A lysine on a short helical turn of the target, an N-acetyltransferase domain-containing protein from Balneolaceae, reaches between the two variable domains of an antibody Fv. Every structure here is a computer model, and every effect on binding is predicted from those models rather than measured.

Target: MKLFDLKTGDWIEAEISLASNKDIDQIKFSKEFLFDWSQEKSNSVFKILERSSGNILGLISVTDFAKELRIHINLLEVSKPNTGRNKRIEGIAGRLISFVVKESFKKGYNGFVSLRPKTALVKHYKTKYGFKELGKVMVIDGIDALQLIRKFDKQ

Starting design: VH: QVQLVQSGAEVKETGESLNISCKVSGNTSTFSVVSWVRQMPGNGLEWMGRIRPSFSHTNYRPSFQGHVTISADKSTSTAYLQWRSLKASDTAMYYCARMDSVERPDSDEDSDVDIWGQGTMVTVSS VL: EIVMTQSPLTLPVTPGAPASISCRSSQSLLNGFGKNDLDWYLQKPGQSPQLLIYLVSNRASGVPDRFSGSGSGTDFTLKISRVEAEDVGVYYCMQILGYLDFGQGTRLEIK

Here is the predicted structure of the unmutated complex.
Amino acid sequence: MKLFDLKTGDWIEAEISLASNKDIDQIKFSKEFLFDWSQEKSNSVFKILERSSGNILGLISVTDFAKELRIHINLLEVSKPNTGRNKRIEGIAGRLISFVVKESFKKGYNGFVSLRPKTALVKHYKTKYGFKELGKVMVIDGIDALQLIRKFDKQ
Amino acid sequence: QVQLVQSGAEVKETGESLNISCKVSGNTSTFSVVSWVRQMPGNGLEWMGRIRPSFSHTNYRPSFQGHVTISADKSTSTAYLQWRSLKASDTAMYYCARMDSVERPDSDEDSDVDIWGQGTMVTVSS
Amino acid sequence: EIVMTQSPLTLPVTPGAPASISCRSSQSLLNGFGKNDLDWYLQKPGQSPQLLIYLVSNRASGVPDRFSGSGSGTDFTLKISRVEAEDVGVYYCMQILGYLDFGQGTRLEIK
Repeated sequence: MKLFDLKTGDWIEAEISLASNKDIDQIKFSKEFLFDWSQEKSNSVFKILERSSGNILGLISVTDFAKELRIHINLLEVSKPNTGRNKRIEGIAGRLISFVVKESFKKGYNGFVSLRPKTALVKHYKTKYGFKELGKVMVIDGIDALQLIRKFDKQ
Repeated sequence: QVQLVQSGAEVKETGESLNISCKVSGNTSTFSVVSWVRQMPGNGLEWMGRIRPSFSHTNYRPSFQGHVTISADKSTSTAYLQWRSLKASDTAMYYCARMDSVERPDSDEDSDVDIWGQGTMVTVSS
Repeated sequence: EIVMTQSPLTLPVTPGAPASISCRSSQSLLNGFGKNDLDWYLQKPGQSPQLLIYLVSNRASGVPDRFSGSGSGTDFTLKISRVEAEDVGVYYCMQILGYLDFGQGTRLEIK
């Protein structure tokens, strides 16, 4: 897939794959991530990396609740150089969320994805991604999940 | 502490309609899914379909699509398996089951990951 | 639909002896999350099925540690280190990758 580099004006090649324990250990030393990803080793962790450099641009941790036909996002983080007003690579979080939604469709869950945001982020997930509130969690499925993919899977 | 209690045994004739029930008692998760499983006499288990009662999301094994209807009444915490026209081949034991993943948080107490009803024997004579 | 094939279909075992049940799927059960979507169920005589092992190797609550599961991809095994009289019943593997498909069952008997 391609992501836009705001500093060069060029597109970069990126790929999403399962993060190994070695990847998680390297993240601990890099100082580019604030959360302690070692606590996510028991979950399924995906990395998105820049193909040319091998740099990890972002991480997402998920749990597949297969018998409930839903995928739950436990944690999502974009690396420091790619956050804030001076970010280098655009669209990392959107691509990771879109990937999880696509996995939900592939599993036959109709794009059903849940997450538990901080209160400050409820509006963000609602307006940017189309998640809906359901008690203490937010969910997306069906046509809204398809619209999320269309919005964030553009080349 | 969660229990699934099914309706009693049924003796029916070919062509009759039938509605069997599965009442979920105790605390239930918003995301809980109830499955229906058939066991024909002397045979193994066969998944028929499922419903997520909180969202009325249903999914059927294709071989059962159109032959049975799976529904739920959220206000009574009851799932249903319904036939419009029974066949002799519908003679079987029918189980409902709540099949949850072990990694799911429950409220404050231990609960079984999978909880099965006691079964409903349906006998269809021609 | 994924065809689940168990072997043997009938397993007579001397009390205290080990038992091993094979389950083979028509396609890989490895999901996109790096987990194999396979569970084991036990149906004791006259009872409803009960979960025994989930996600290949994890024992359900209350299941004795003499039960263990292993495997990946298309080949899975349930082992009982020392069979007891209470272990009599029919054992089913079940895939949860797509629909739910049970194996045909393995009847464990005491000889």

Numbering runs sequentially along each chain. Binder residues carry a VH or VL label, and unlabelled residues belong to the target.

That lysine, K67, forms salt bridges with VH D114 and VL D39. To one side, VH F31 and VH F55 rest against F112. To the other, VL F33 sits among S44, F46, V62, D64, I71, E103 and K107.

## Variant 1: VH P105T

VH P105, in CDR-H3, has no steady target contact. What happens to affinity when it becomes threonine?

Prediction: Affinity falls. The threonine makes no steady contact either, while VH H57 leaves F112 and VH R104 leaves F65. Proline's rigidity may help shape the loop.

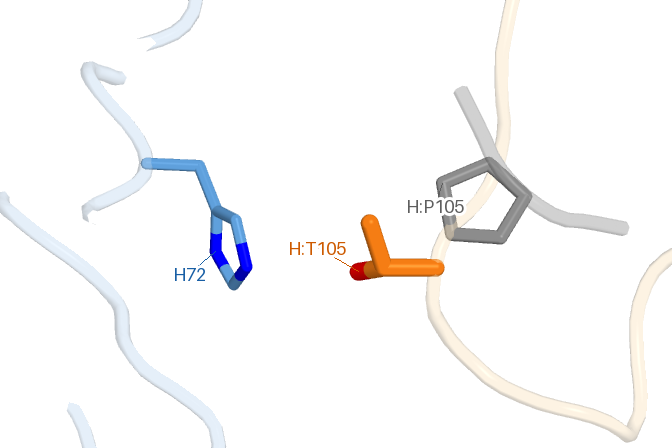
VH P105T near H72, with the old side chain in gray overlaid on the new pose, the new one in orange and the target in blue. Throughout, dashed lines are the polar contacts of just the one model drawn; only those that persist from model to model count as bonds in the text.

## Variant 2: VH R52S, VH R104H, VL F33L

VH R52 hydrogen-bonds to the backbone of E68 and L69, VH R104 pairs with E68, and VL F33 occupies the pocket beside F46. Would these three substitutions make a stronger or weaker binder?

Prediction: Much weaker, with no reliable bound pose. Each shortens a contacting side chain, so none can be singled out.

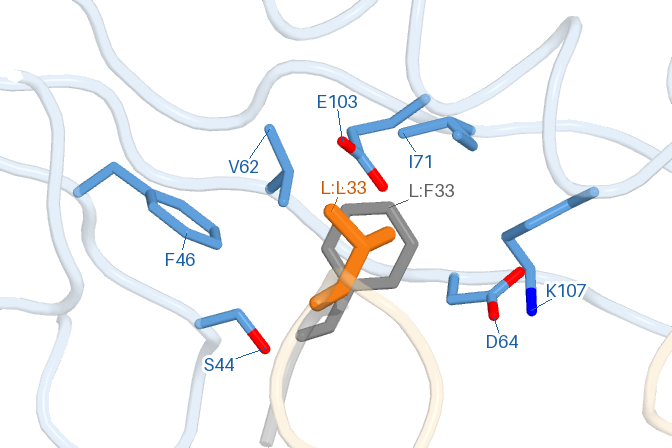
VL F33L among S44, F46, V62, D64 and I71.

## Variant 3: VL D39R, VL I96V, VL L97F

VL D39 pairs with K67. In CDR-L3, VL I96 lies against A66 and K67, and VL L97 grazes K107. Is this variant a gain or a loss for binding?

Prediction: Seemingly a large loss, and the complex cannot be placed with confidence. An arginine facing K67 could repel it, although the substitutions are not separated here.

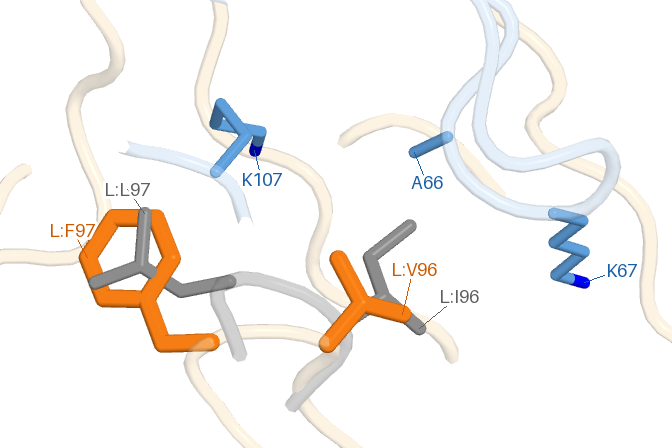
VL I96V and VL L97F, overlaid on the earlier pose beside A66, K67 and K107.

## Variant 4: VL D39N

What happens to affinity when VL D39, the CDR-L1 partner of K67, becomes asparagine?

Prediction: Affinity falls sharply, again without a dependable pose. Asparagine keeps the size but drops the charge, suggesting that the salt bridge is what matters. Its loss could also explain variant 3.

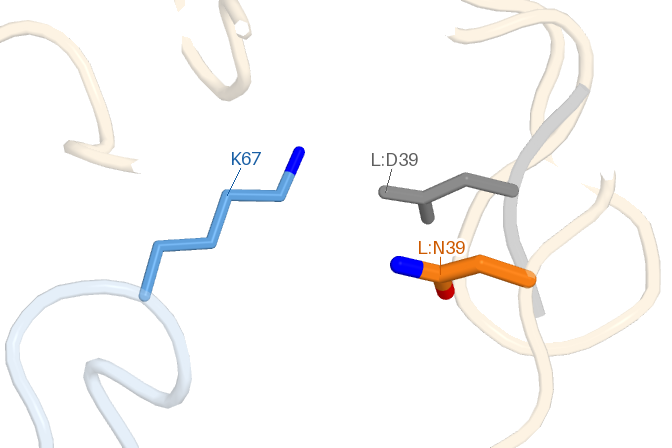
VL D39N beside K67.

## Variant 5: VL L97F

VL L97 only brushes K107. Would phenylalanine here, on its own, make a stronger or weaker binder?

Prediction: Neither; comparable to before. The ring also just skims K107, so its bulk apparently adds little. The starting design remains the best design so far.

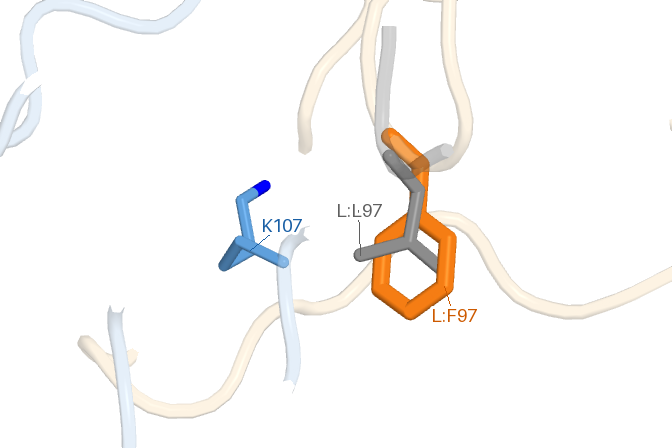
VL L97F beside K107.

## Variant 6: VH D106R, VH D114E, VL G32S

In CDR-H3, VH D106 has no steady contact and VH D114 pairs with K67. VL G32, in CDR-L1, grazes L18 and F46. Is changing all three a gain or a loss?

Prediction: Seemingly a gain, and all three carry forward. VH E114 keeps the salt bridge, VL S32 hydrogen-bonds to E103, and VL K35 bonds to the S42 backbone. These bonds may outweigh some lost VH packing and the like charges of VH R106 and R70, but no single substitution can take the credit.

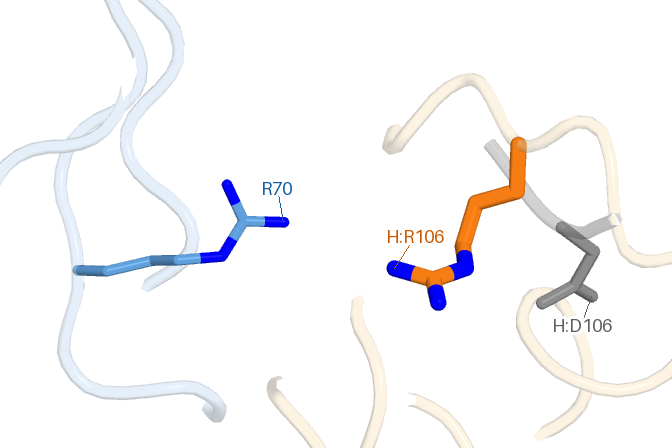
VH D106R near R70, with the old binder overlaid on the new pose.

## Variant 7: VL G34T

VL G34, in CDR-L1, makes glancing contact with L18. How does affinity respond to threonine?

Prediction: It falls. Threonine still hardly reaches L18, and VL K35 loses its bond to S42, although the lost VH packing returns. The loop may need glycine's backbone freedom.

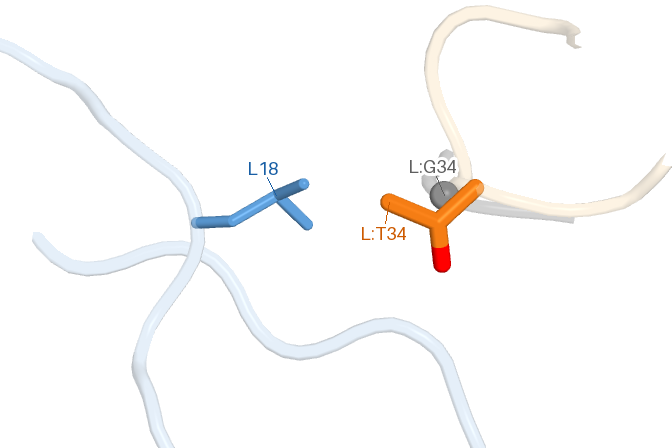
VL G34T beside L18.

## Variant 8: VH T30I

VH T30, in CDR-H1, now only skims L134. Would isoleucine make the binder stronger or weaker?

Prediction: Stronger, and it joins the best design so far. VH I30 settles against L134, and VH F31 adds contact with S114. A larger, nonpolar side chain probably suits the target's leucine better than a hydroxyl does.

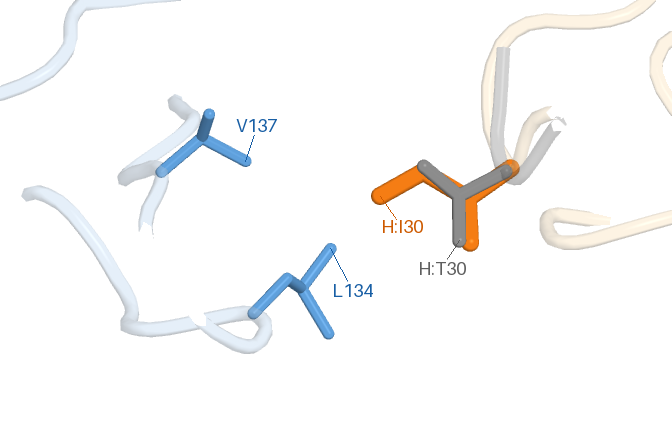
VH T30I with L134 and V137.

## Variant 9: VH I30L, VH F55L, VL F33Y

VH I30 touches L134, VH F55 spans F112 and L134, and VL F33 fills its pocket. Do these conservative substitutions bring a gain or a loss?

Prediction: Seemingly a large loss. VH L30 keeps L134, but VH L55 loses it. VL Y33 gives up I71, E103, K107 and the backbone hydrogen bond to S44. The added hydroxyl may fit poorly, though the VH substitutions could contribute.

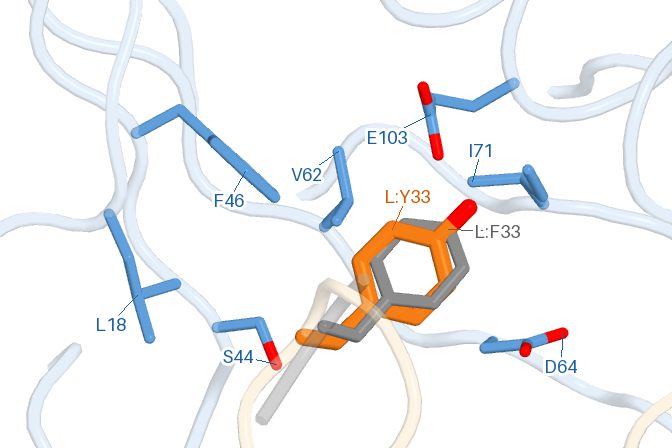
VL F33Y among S44, F46, V62, D64 and I71.

## Variant 10: VH D100T, VH V102I, VL F33R

In CDR-H3, VH D100 sits near the similarly charged E68, and VH V102 has no steady contact. What happens to affinity when both change along with the pocket residue VL F33?

Prediction: Affinity falls steeply. VH T100 gains a backbone hydrogen bond to K67, and VH I102 finds no steady partner. VL R33 pairs with D64 but loses F46, V62 and I71 and approaches the positive K107. That lost hydrophobic packing is a plausible cause, though not an isolated one.

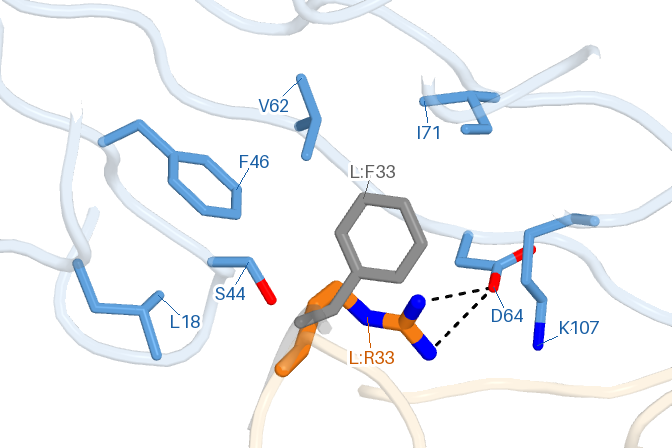
VL F33R with S44, F46, V62, D64, I71 and K107.

## Variant 11: VL F33H

If only VL F33 changes, offering F46, V62 and I71 a histidine ring, is the binder stronger or weaker?

Prediction: Much weaker. Histidine adds a hydrogen bond to S44 but loses F46, I71, E103 and K107, and the salt bridge from VL D37 to K107 disappears. The pocket appears to want a large, nonpolar ring.

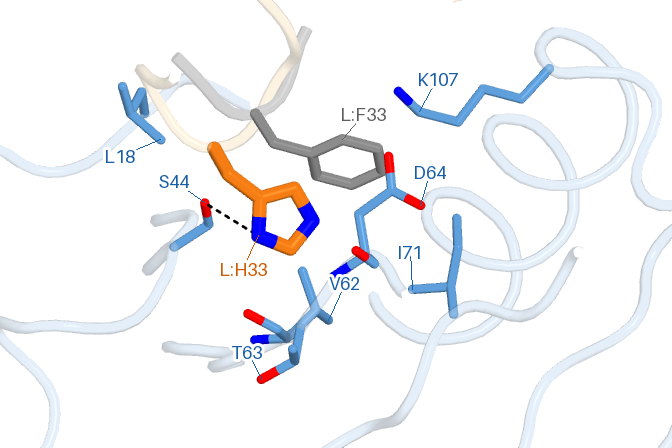
VL F33H with S44, V62, D64, I71 and K107.

## Variant 12: VL I96V

VL I96 now rests on A66. Is trimming it to valine a gain or a loss?

Prediction: Seemingly a wash, so isoleucine stays. Valine touches A66 and K67, apparently doing the same job. With both CDR-L3 substitutions tolerated singly, VL D39R is the likely culprit in variant 3.

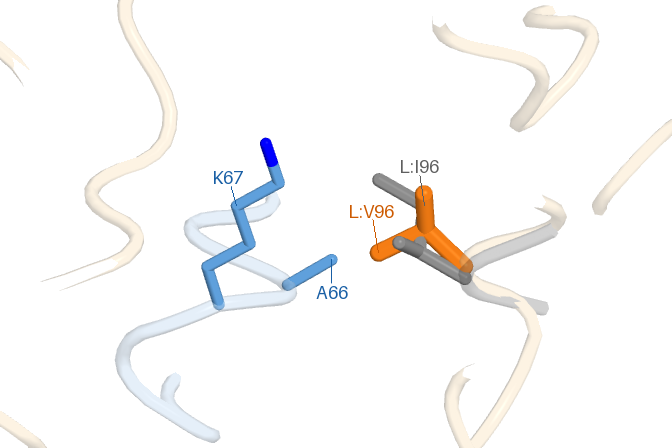
VL I96V beside A66 and K67.

## Variant 13: VH D100V

VH D100 still holds a negative charge near E68. What does valine do to affinity?

Prediction: Affinity rises, and the substitution is kept. VH V100 makes a backbone hydrogen bond to K67, and VH E109 gains a salt bridge with R116. Relief of repulsion is the likely reason. Threonine also removed this charge in variant 10, where the other substitutions may have masked any benefit.

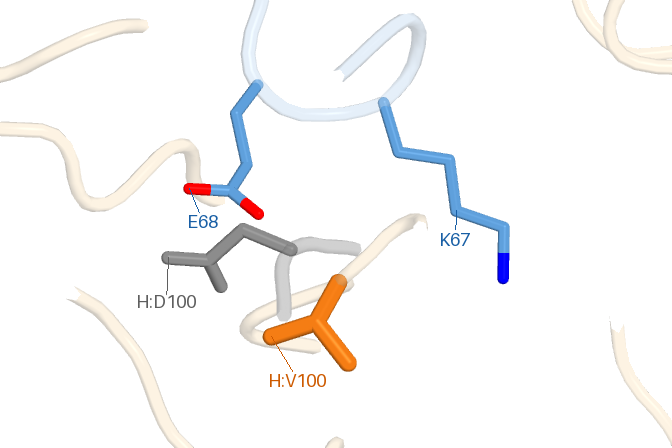
VH D100V beside K67 and E68.

## Variant 14: VH H57R, VH E103Q, VH S107D

VH H57, in CDR-H2, hydrogen-bonds to D141, while VH E103 and VH S107, in CDR-H3, lack steady contacts. Would this trio bind more strongly or more weakly?

Prediction: Neither, and none is kept. VH R57 bonds to N110 instead and VH Q103 touches T63, but backbone bonds to K67 and K107 vanish. Gains and losses may cancel.

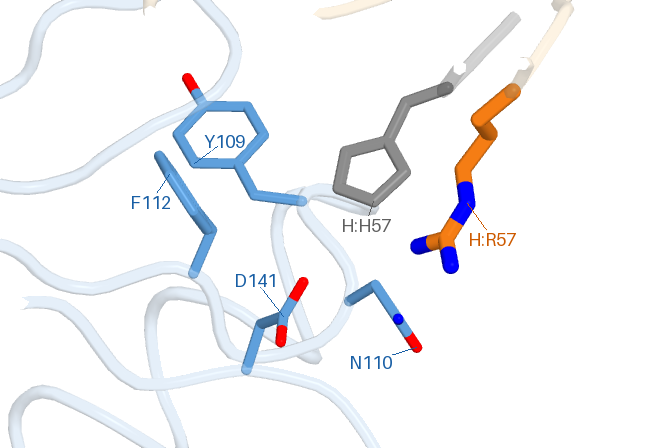
VH H57R with Y109, N110, F112 and D141.

## Variant 15: VH H57R

Is replacing only VH H57, the partner of D141, a gain or a loss?

Prediction: Seemingly neither, so histidine stays. Arginine lies against N110, while VH F55 loses L134 and VL L97 loses its backbone bond to K107. The D141 bond appears dispensable.

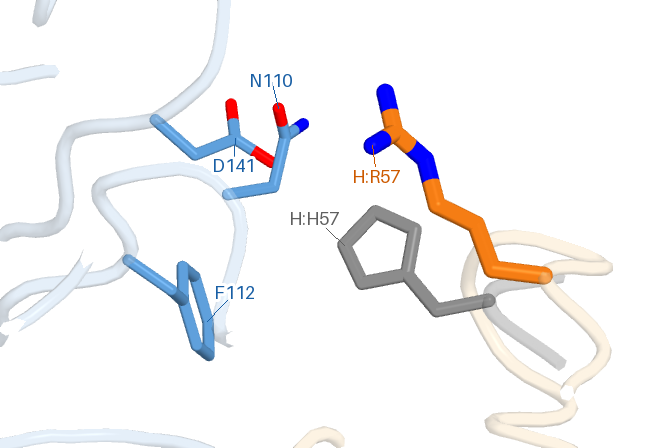
VH H57R with N110, F112 and D141.

## Variant 16: VH S107D

VH S107 has no steady partner on the target. What happens to affinity with aspartate alone?

Prediction: Affinity holds steady, and serine stays. Aspartate finds no partner either, which probably explains the indifference.

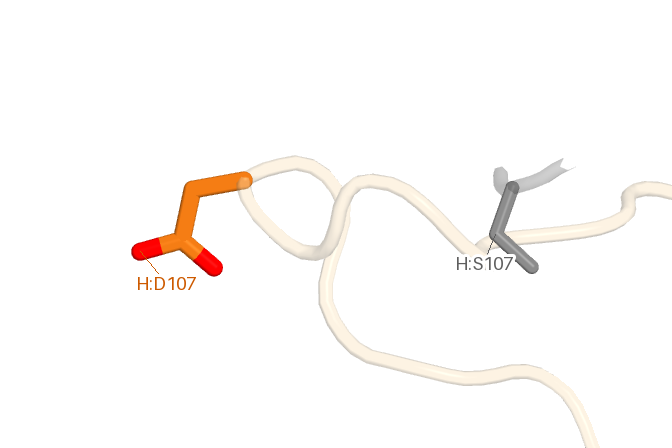
VH S107D, with the old binder overlaid on the new pose and no target residue close enough to draw.

## The resulting design

The overall best is variant 13, which carries VH T30I, VH D100V, VH D106R, VH D114E and VL G32S. It has a confidently modelled interface and is predicted to bind far better than the start.

Final design: VH: QVQLVQSGAEVKETGESLNISCKVSGNTSIFSVVSWVRQMPGNGLEWMGRIRPSFSHTNYRPSFQGHVTISADKSTSTAYLQWRSLKASDTAMYYCARMVSVERPRSDEDSDVEIWGQGTMVTVSS VL: EIVMTQSPLTLPVTPGAPASISCRSSQSLLNSFGKNDLDWYLQKPGQSPQLLIYLVSNRASGVPDRFSGSGSGTDFTLKISRVEAEDVGVYYCMQILGYLDFGQGTRLEIK

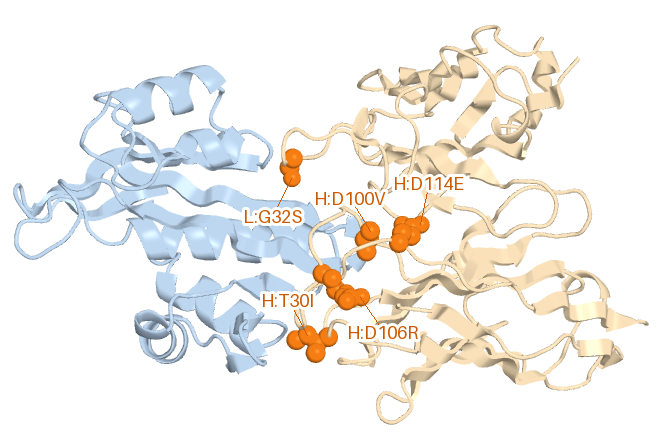
The whole complex, with the target in pale blue, the binder in pale orange and the substituted side chains as orange spheres.

## What this target wants

The predictions favor two anchors. One is a negative charge at VL 39 facing K67, accompanied by an acidic residue at VH 114. The other is phenylalanine at VL 33, against F46, V62 and I71. Every variant that replaces either anchor fares far worse, although at VL 33 only histidine is tested alone.

Around these, the predictions favor isoleucine at VH 30 against L134 and an uncharged valine at VH 100 near E68. Serine at VL 32 reaches E103, but its benefit is seen only in combination. The rings at VH 31 and VH 55 and the arginines at VH 52 and VH 104 keep their main contacts, though their individual worth is untested. VH 57, VH 107, VL 96 and VL 97 tolerate the single substitutions tried.

The changes to avoid, by these predictions, are removing the charge at VL 39, putting a polar side chain at VL 33, and replacing the loop residues VH P105 or VL G34 with threonine.